# Side-chain swaps in an antibody against a BrnT family toxin

An aspartate on a loop of this bacterial BrnT family toxin stood out at the binding site, where several heavy-chain residues of the starting antibody Fv converged on it. Nearby lay strands bearing aromatic side chains and an arginine, flanked by acidic loops. All structures here were modeled, so every effect on binding is a prediction rather than a measurement.

Target sequence: MMGIRFEWDETKSRENKRKHGVSFDEAQTVFLDENAIRYYDPDHSEDEDRFIMLGMSFKLRVLVVCHCYRLDDKIIRIVSARRANKKEAAVYPVRKPRCSQRG

Starting Fv: VH: EVQLVQSGAEVKKPGSSVKVSCKASGYTKTNYDISWVRQAPGQGLEWMGEIMLINGFAYYAQKFQGRVTITADESTSTAYMELSSLRSEDTAVYYCARISITQNYLDYWGQGTLVTVSS VL: NFMLTQPHSVSESPGKTVTISCTRSSGKIRKRYLQWYQQRPGSAPTTVIYRGDNRPSGVPDRFSGSIDSSSNSASLTISGLKTEDEADYYCQSLDTDLQEKVFGGGTKLTVL

A model of the two together, with the target as the first chain:
Amino acid sequence: MMGIRFEWDETKSRENKRKHGVSFDEAQTVFLDENAIRYYDPDHSEDEDRFIMLGMSFKLRVLVVCHCYRLDDKIIRIVSARRANKKEAAVYPVRKPRCSQRG
Amino acid sequence: EVQLVQSGAEVKKPGSSVKVSCKASGYTKTNYDISWVRQAPGQGLEWMGEIMLINGFAYYAQKFQGRVTITADESTSTAYMELSSLRSEDTAVYYCARISITQNYLDYWGQGTLVTVSS
Amino acid sequence: NFMLTQPHSVSESPGKTVTISCTRSSGKIRKRYLQWYQQRPGSAPTTVIYRGDNRPSGVPDRFSGSIDSSSNSASLTISGLKTEDEADYYCQSLDTDLQEKVFGGGTKLTVL
Repeated sequence: MMGIRFEWDETKSRENKRKHGVSFDEAQTVFLDENAIRYYDPDHSEDEDRFIMLGMSFKLRVLVVCHCYRLDDKIIRIVSARRANKKEAAVYPVRKPRCSQRG
Repeated sequence: EVQLVQSGAEVKKPGSSVKVSCKASGYTKTNYDISWVRQAPGQGLEWMGEIMLINGFAYYAQKFQGRVTITADESTSTAYMELSSLRSEDTAVYYCARISITQNYLDYWGQGTLVTVSS
Repeated sequence: NFMLTQPHSVSESPGKTVTISCTRSSGKIRKRYLQWYQQRPGSAPTTVIYRGDNRPSGVPDRFSGSIDSSSNSASLTISGLKTEDEADYYCQSLDTDLQEKVFGGGTKLTVL
């Protein structure tokens, strides 16, 4: 049986698209980008670790995808997504971005 | 059960390269990561880098940037670490280890691969 | 970037309690990124504490971890010492700016 699944709150996906112009359907495609970079996000949760995936979506734009893992790392839960800013996009795809520079 | 089996010991000359393999069983292409950690004789543990198995992207410690390359072959469930421009100071046991992403620790370790660099 | 400083060695008798310290040189030590590994001679390391004070399945409850914010340090405490606890112990944390894992220098525990 295959391992990795995505989940999210559909209400949050609609809110995220309204606020940032990014649906979670688009955001999940960042995880297929072989140049995408994952970072720990130390500032966003005491209850579970949050991570950032910086990568290219199928719409050919660089996104910052906030996510966490569930069920022994088998489920990726998308929490929020936005377009990368200029500084973040400049470090894609060949260097690891600096966490916490602009939050 | 997850198990990591590494390639055998190697003896290398200075200036050459070594490529150590780490074959995983009990899982395949998942969102687990593989770290590489080395230990010189009588010394402590030193993190070298890691690879995300979900997409194949690798990170390196600054100390090793430019000399280390970490890759994975999804079809064989094998990760590789290649260290180039070897020096005597690179003599060490090289470990691969799986990262528990959510628990943030190295939960399964390979048996280690001794690499000896001598003239 | 920062260093994690551990005592080089500690020793204690069977049945007693030992504490191994791990002090972070700069930046705040964070419980959620702090692990302890045990390495017996000739073996790969194994985890005894993760995220400051959690034990993996199979690790006895006589192993415990704590953080002291005022000294910017972590501690591994082993009570009821047994001869099989004789090993090297490493703390490990994460440099969140560099996204690098950092190990302490290690502590040799002798049980006499």

H: and L: mark the antibody's heavy and light chains, and unprefixed residues belong to the toxin. Numbering is sequential along each chain. Each variant was compared with the parent sequence, meaning the best design up to that point.

## Variant 1: H:Y32F + L:L94W

Predicted binding was reduced. H:Tyr32 had hydrogen-bonded to Asp72, and L:Leu94 had rested against Tyr40. The variant could not be placed reliably on the toxin, so the missing hydroxyl and the bulkier tryptophan were only possible causes.

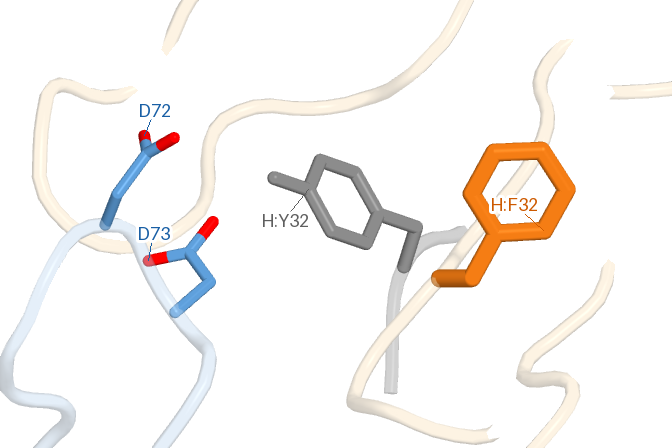
H:Y32F near Asp72 and Asp73, with the old side chain gray, the new one orange and toxin residues blue. Each close-up shows one of several predicted models, with close polar atoms joined by dashes; the text counts only contacts that most of the models share.

## Variant 2: H:N31S + H:I101M

This pair was predicted to bind far better and became the parent sequence. In CDR-H1, H:Ser31 kept the Ile4 contact and the hydrogen bond to the Asp73 backbone, but no longer packed against Tyr69 or Asp73. In CDR-H3, H:Met101 met the same residues as isoleucine: Arg38, Phe51, Tyr69 and Asp73. H:Arg98 gained a salt bridge to Asp72. Flexible methionine may have fitted better, though this pair could not apportion the credit.

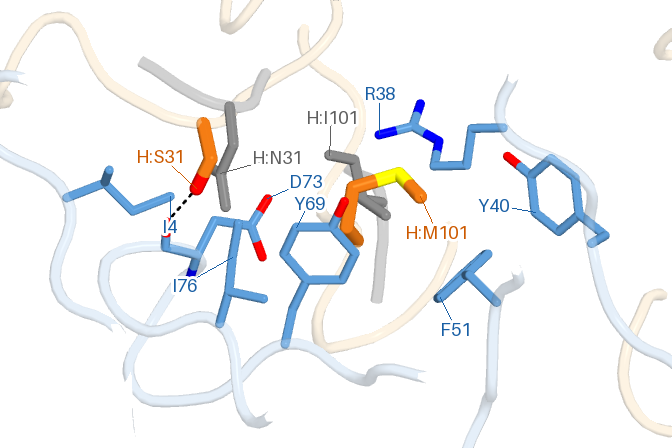
H:I101M and H:N31S with Ile4, Arg38, Phe51, Tyr69 and Asp73.

## Variant 3: H:I54E + L:Y33R

Predicted binding was essentially unchanged, and the parent sequence stayed. Glutamate gave up the hydrophobic packing of H:Ile54 against Met1, Ile4 and Phe31. L:Arg33 traded tyrosine's Pro42 contact for packing and a hydrogen bond with Tyr40, so a loss and a gain may have canceled.

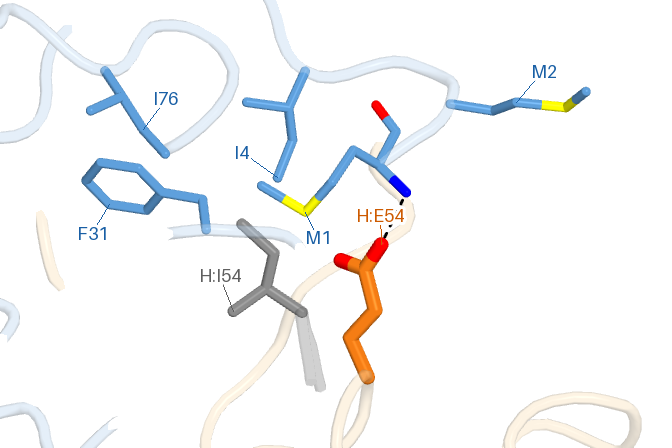
H:I54E beside Met1, Met2, Ile4 and Phe31.

## Variant 4: H:F57I + H:Y59W

These CDR-H2 swaps were expected to hurt badly. H:Ile57 touched Glu34, Asn35 and Ala36, whereas phenylalanine had touched Ile37. H:Trp59 only grazed Ile37 and lacked tyrosine's hydrogen bond to the Arg38 backbone, a plausible part of the cost.

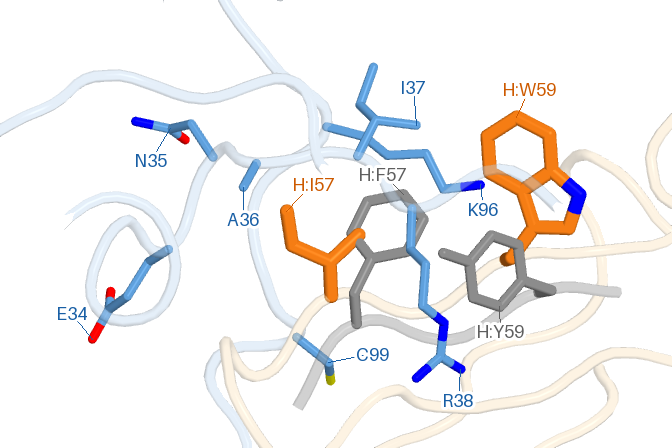
H:F57I and H:Y59W along Glu34 through Arg38.

## Variant 5: L:R32K + L:Y33L

Predicted binding was improved, and both CDR-L1 swaps were carried forward. L:Lys32 kept hydrogen bonds to the Ser45 and Glu46 backbones but lost arginine's salt bridge to Asp49. L:Leu33 lay against Tyr40 instead of Pro42, and that aromatic ring may have suited a compact hydrophobic partner.

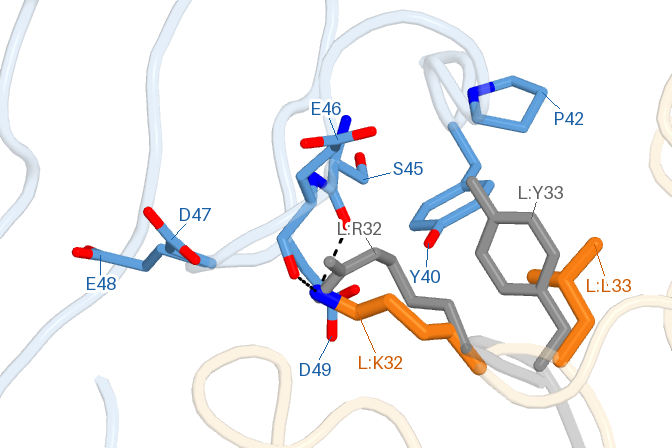
L:R32K and L:Y33L with Tyr40, Pro42, Ser45, Glu46 and Asp49.

## Variant 6: L:R30P + L:L33F

The variant was expected to be a weaker binder. Proline removed the Asp43 salt bridge and Pro42 contact of L:Arg30, while L:Phe33 still reached Tyr40. The lost charge pair or a stiffened CDR-L1 could have been responsible.

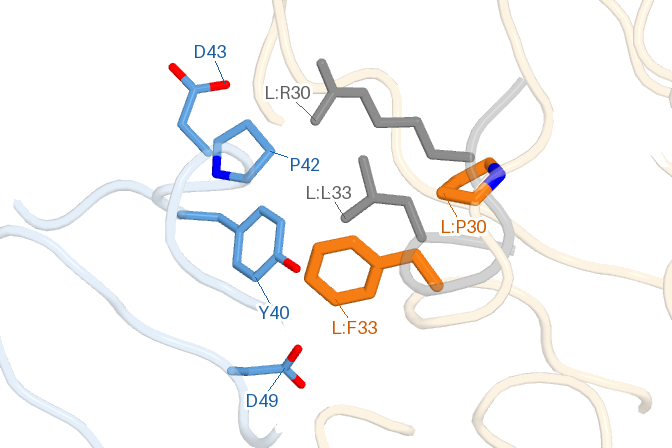
L:R30P and L:L33F near Tyr40, Pro42 and Asp43.

## Variant 7: H:N55D + H:A58P

Predicted binding was sharply reduced, and no dependable bound structure emerged. H:Asn55 had hydrogen-bonded to the Asp33 and Ala36 backbones, whereas H:Ala58 had hardly met the toxin. Aspartate lacks asparagine's donor group and might have been repelled by this acidic stretch. Proline might also have distorted CDR-H2.

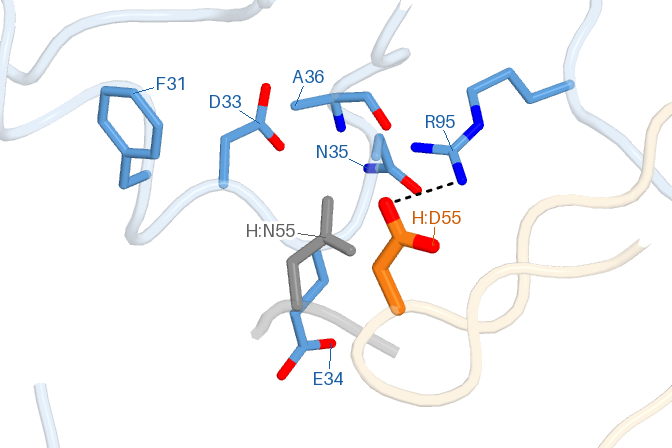
H:N55D beside Asp33, Glu34 and Ala36.

## Variant 8: H:Y59V + L:D97L

This combination was predicted to be very harmful. Neither position held a lasting toxin contact in the parent sequence or the variant, so direct contacts did not explain the drop. An effect on loop shape was possible.

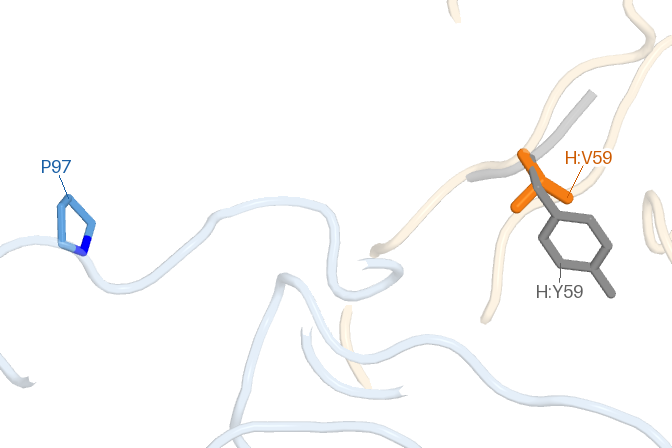
H:Y59V with the toxin's Pro97.

## Variant 9: H:S100V + H:T102I

These CDR-H3 swaps were predicted to bind far worse. H:Val100, like serine, only brushed the toxin. H:Ile102 packed along Tyr69 through Asp72 and kept its main-chain bond to Asp73, but lost threonine's other hydrogen bonds to that residue. Broader packing apparently could not replace a well-placed hydroxyl, though valine may have contributed.

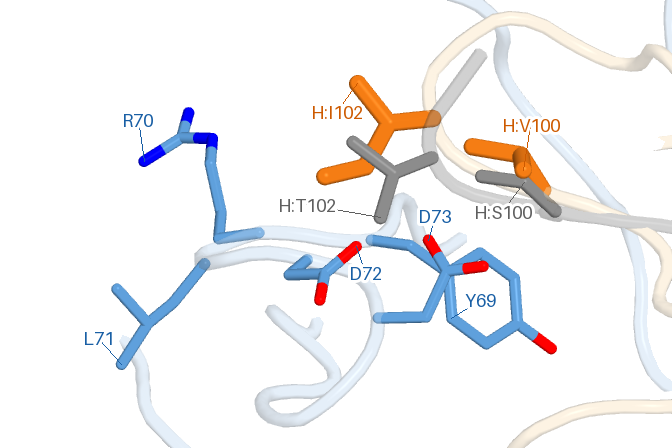
H:T102I and H:S100V along Tyr69 through Asp73.

## Variant 10: H:Q103R

The swap was predicted to be harmless but brought no gain and was not kept. Glutamine had skimmed Asp49, while arginine formed a salt bridge to Asp72. H:Met101 lost its packing against Asp73, which may have offset the new charge pair.

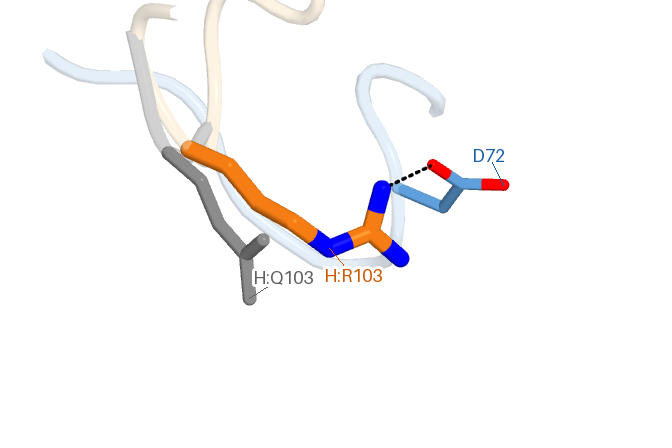
H:Q103R beside Asp72.

## Variant 11: H:S31R + H:F57M

Expected binding stayed about level, leaving the parent sequence in place. H:Arg31 touched Met2 instead of Ile4 and the Asp73 backbone. H:Met57 retained Arg95 but let go of Asn35 and Ile37, suggesting those contacts were dispensable or compensated.

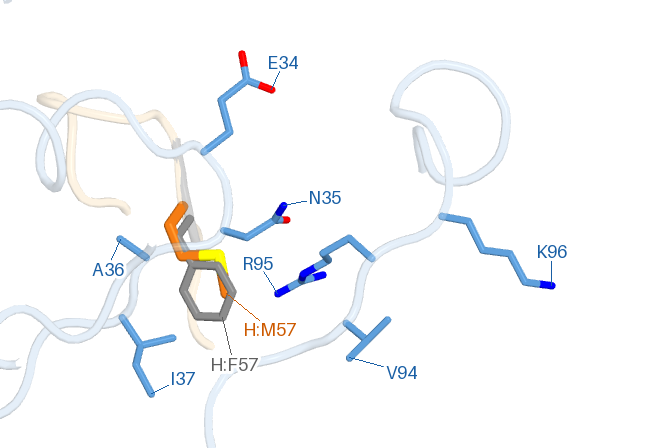
H:F57M near Asn35, Ile37 and Arg95.

## Variant 12: H:S31N + H:M52L

A much weaker binder was expected from this pair. H:Asn31 added contacts with Tyr69 and Ile76, while H:Leu52 kept Arg38 but lost methionine's Ile37 contact. Crowding by asparagine or leucine's shorter reach could have mattered, and the two were not separated.

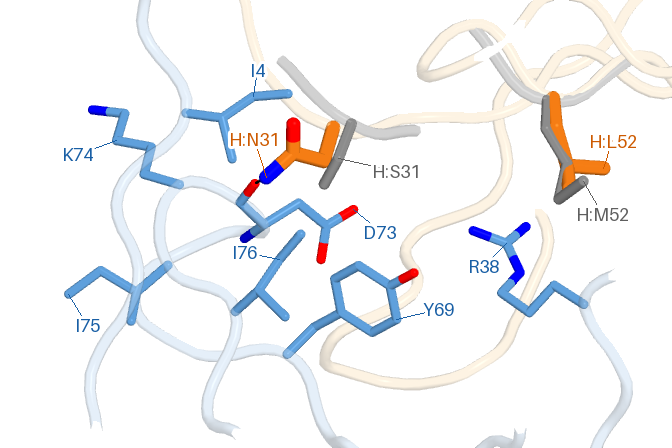
H:S31N and H:M52L with Ile4, Arg38, Tyr69, Asp73 and Ile76.

## Variant 13: H:F57Y + H:M101F

Predicted binding was about unchanged, and neither swap was kept. H:Tyr57 held Asn35 and Ile37 but not Arg95. H:Phe101 still covered Arg38, Phe51 and Tyr69 and kept the main-chain bond to Asp73, so this patch seemed to accommodate a ring.

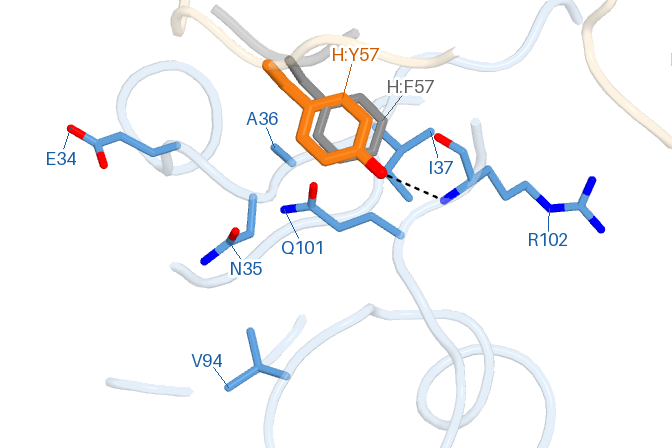
H:F57Y beside Asn35 and Ile37.

## Variant 14: H:Y32F + H:N104D

Together these were predicted to be harmful. H:Phe32 made only glancing contact with Asp73, as tyrosine had. H:Asp104 replaced a neutral, lightly engaged asparagine with a negative charge near Asp49, making repulsion a likely explanation.

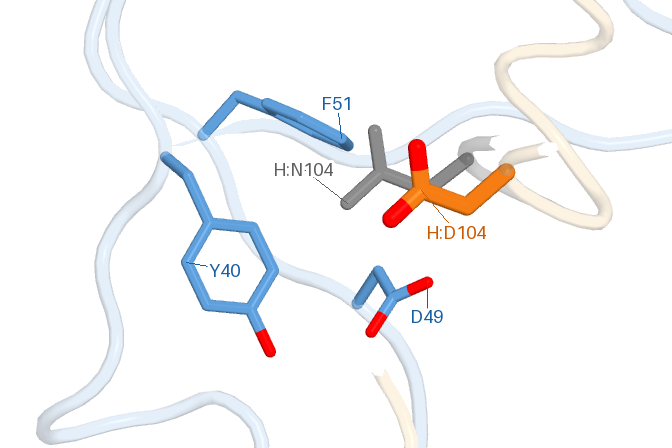
H:N104D with Tyr40, Asp49 and Phe51.

## Variant 15: H:M101I

Restoring isoleucine alone greatly reduced predicted binding. Its contact partners matched methionine's, but the bond from H:Ser31 to Asp73, the salt bridge from H:Arg98 to Asp72 and the packing of H:Thr102 against Tyr69 disappeared. Branching close to the backbone may have displaced these neighbors, which supported methionine as a major contributor in variant 2.

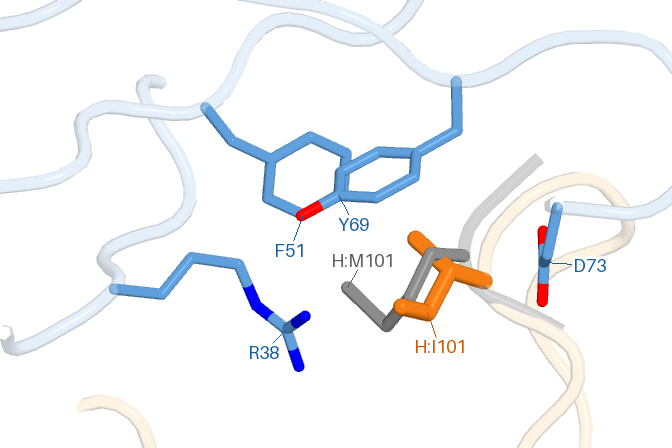
H:M101I among Arg38, Phe51, Tyr69 and Asp73.

## Variant 16: L:K32R

This reversal was predicted to be helpful and entered the parent sequence. Lysine had engaged Ser45 and Glu46. Arginine kept the Ser45 backbone bond, lay against Glu48 and took over the Asp49 salt bridge from L:Arg51. Its broad guanidinium group probably suited this acidic loop, implying that L:Y33L had supplied the gain in variant 5.

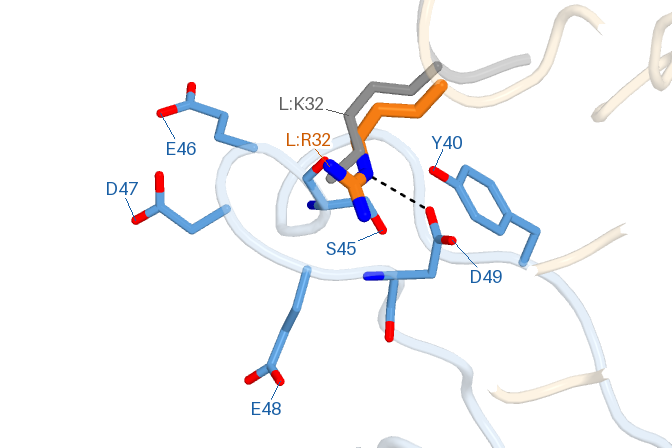
L:K32R along Ser45 through Asp49.

## Variant 17: H:F57A + H:Y105S

The variant was predicted to bind better and became the parent sequence. H:Ala57 shed the packing against Asn35 and Ile37, while neither H:Tyr105 nor its serine replacement steadily touched the toxin. H:Asn55 gained a hydrogen bond to the Phe31 backbone and contacts with Leu32 and Asp33. Less bulk may have let CDR-H2 resettle, but neither swap was tested alone.

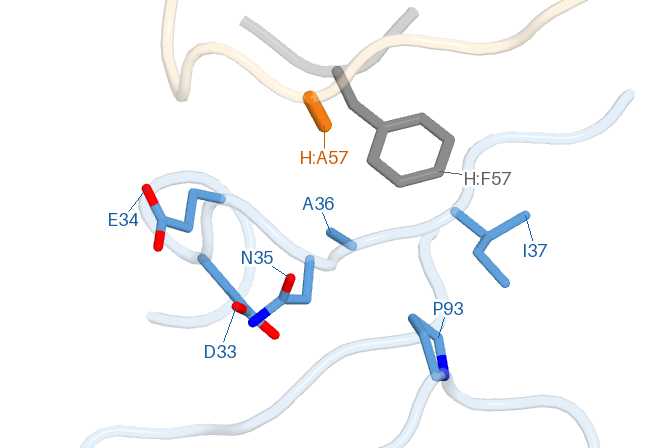
H:F57A beside Asp33 through Ile37.

## Variant 18: H:N104R + L:R32K

These swaps were expected to hurt. H:Arg104 exchanged asparagine's Asp49 hydrogen bond for bonds to Tyr40 and the Glu48 backbone, plus wider packing. L:Lys32 paired with Glu48 instead of Asp49. Losing both polar links to Asp49 may have outweighed the additions.

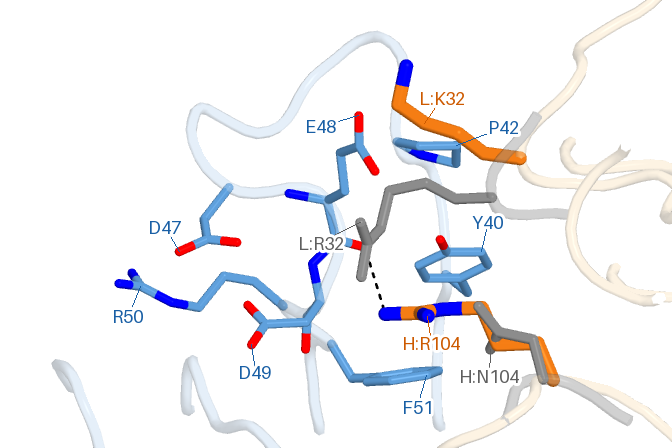
L:R32K and H:N104R with Tyr40, Glu48, Asp49 and Phe51.

## The resulting design and the site's preferences

Variant 17 was the best overall and was predicted to bind far better than the starting Fv. It carried H:N31S + H:F57A + H:I101M + H:Y105S + L:Y33L.

Final Fv: VH: EVQLVQSGAEVKKPGSSVKVSCKASGYTKTSYDISWVRQAPGQGLEWMGEIMLINGAAYYAQKFQGRVTITADESTSTAYMELSSLRSEDTAVYYCARISMTQNSLDYWGQGTLVTVSS VL: NFMLTQPHSVSESPGKTVTISCTRSSGKIRKRLLQWYQQRPGSAPTTVIYRGDNRPSGVPDRFSGSIDSSSNSASLTISGLKTEDEADYYCQSLDTDLQEKVFGGGTKLTVL

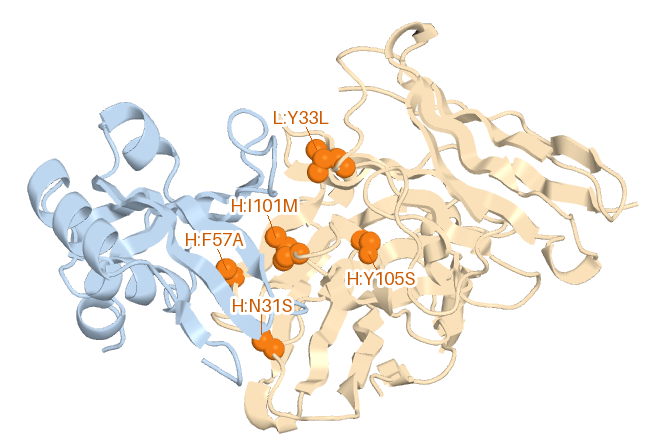
The final complex, with the toxin pale blue, the antibody pale orange and side chains that differ from the start as orange spheres.

At the center, the predictions favored methionine at H:101 against Arg38, Phe51 and Tyr69, with phenylalanine apparently tolerated. Beside it, H:Thr102 hydrogen-bonded to Asp73, H:Arg98 paired with Asp72, and H:Asp33, never varied, paired with Arg38. Near Asp49 they favored arginine at L:32 and neutral asparagine at H:104, with leucine at L:33 against Tyr40. Paired swaps also pointed to small residues at H:31 and H:57, methionine at H:52 and a hydrogen-bond donor at H:55.

The clearest things to avoid for predicted binding were isoleucine at H:101 and lysine at L:32. With less certainty, the predictions disfavored acidic side chains facing the acidic loops, proline in CDR-L1 or CDR-H2, and replacement of H:Tyr32, H:Tyr59 or H:Thr102. Extra contacts alone were a poor guide, especially when they displaced polar bonds to Asp73 or Asp49.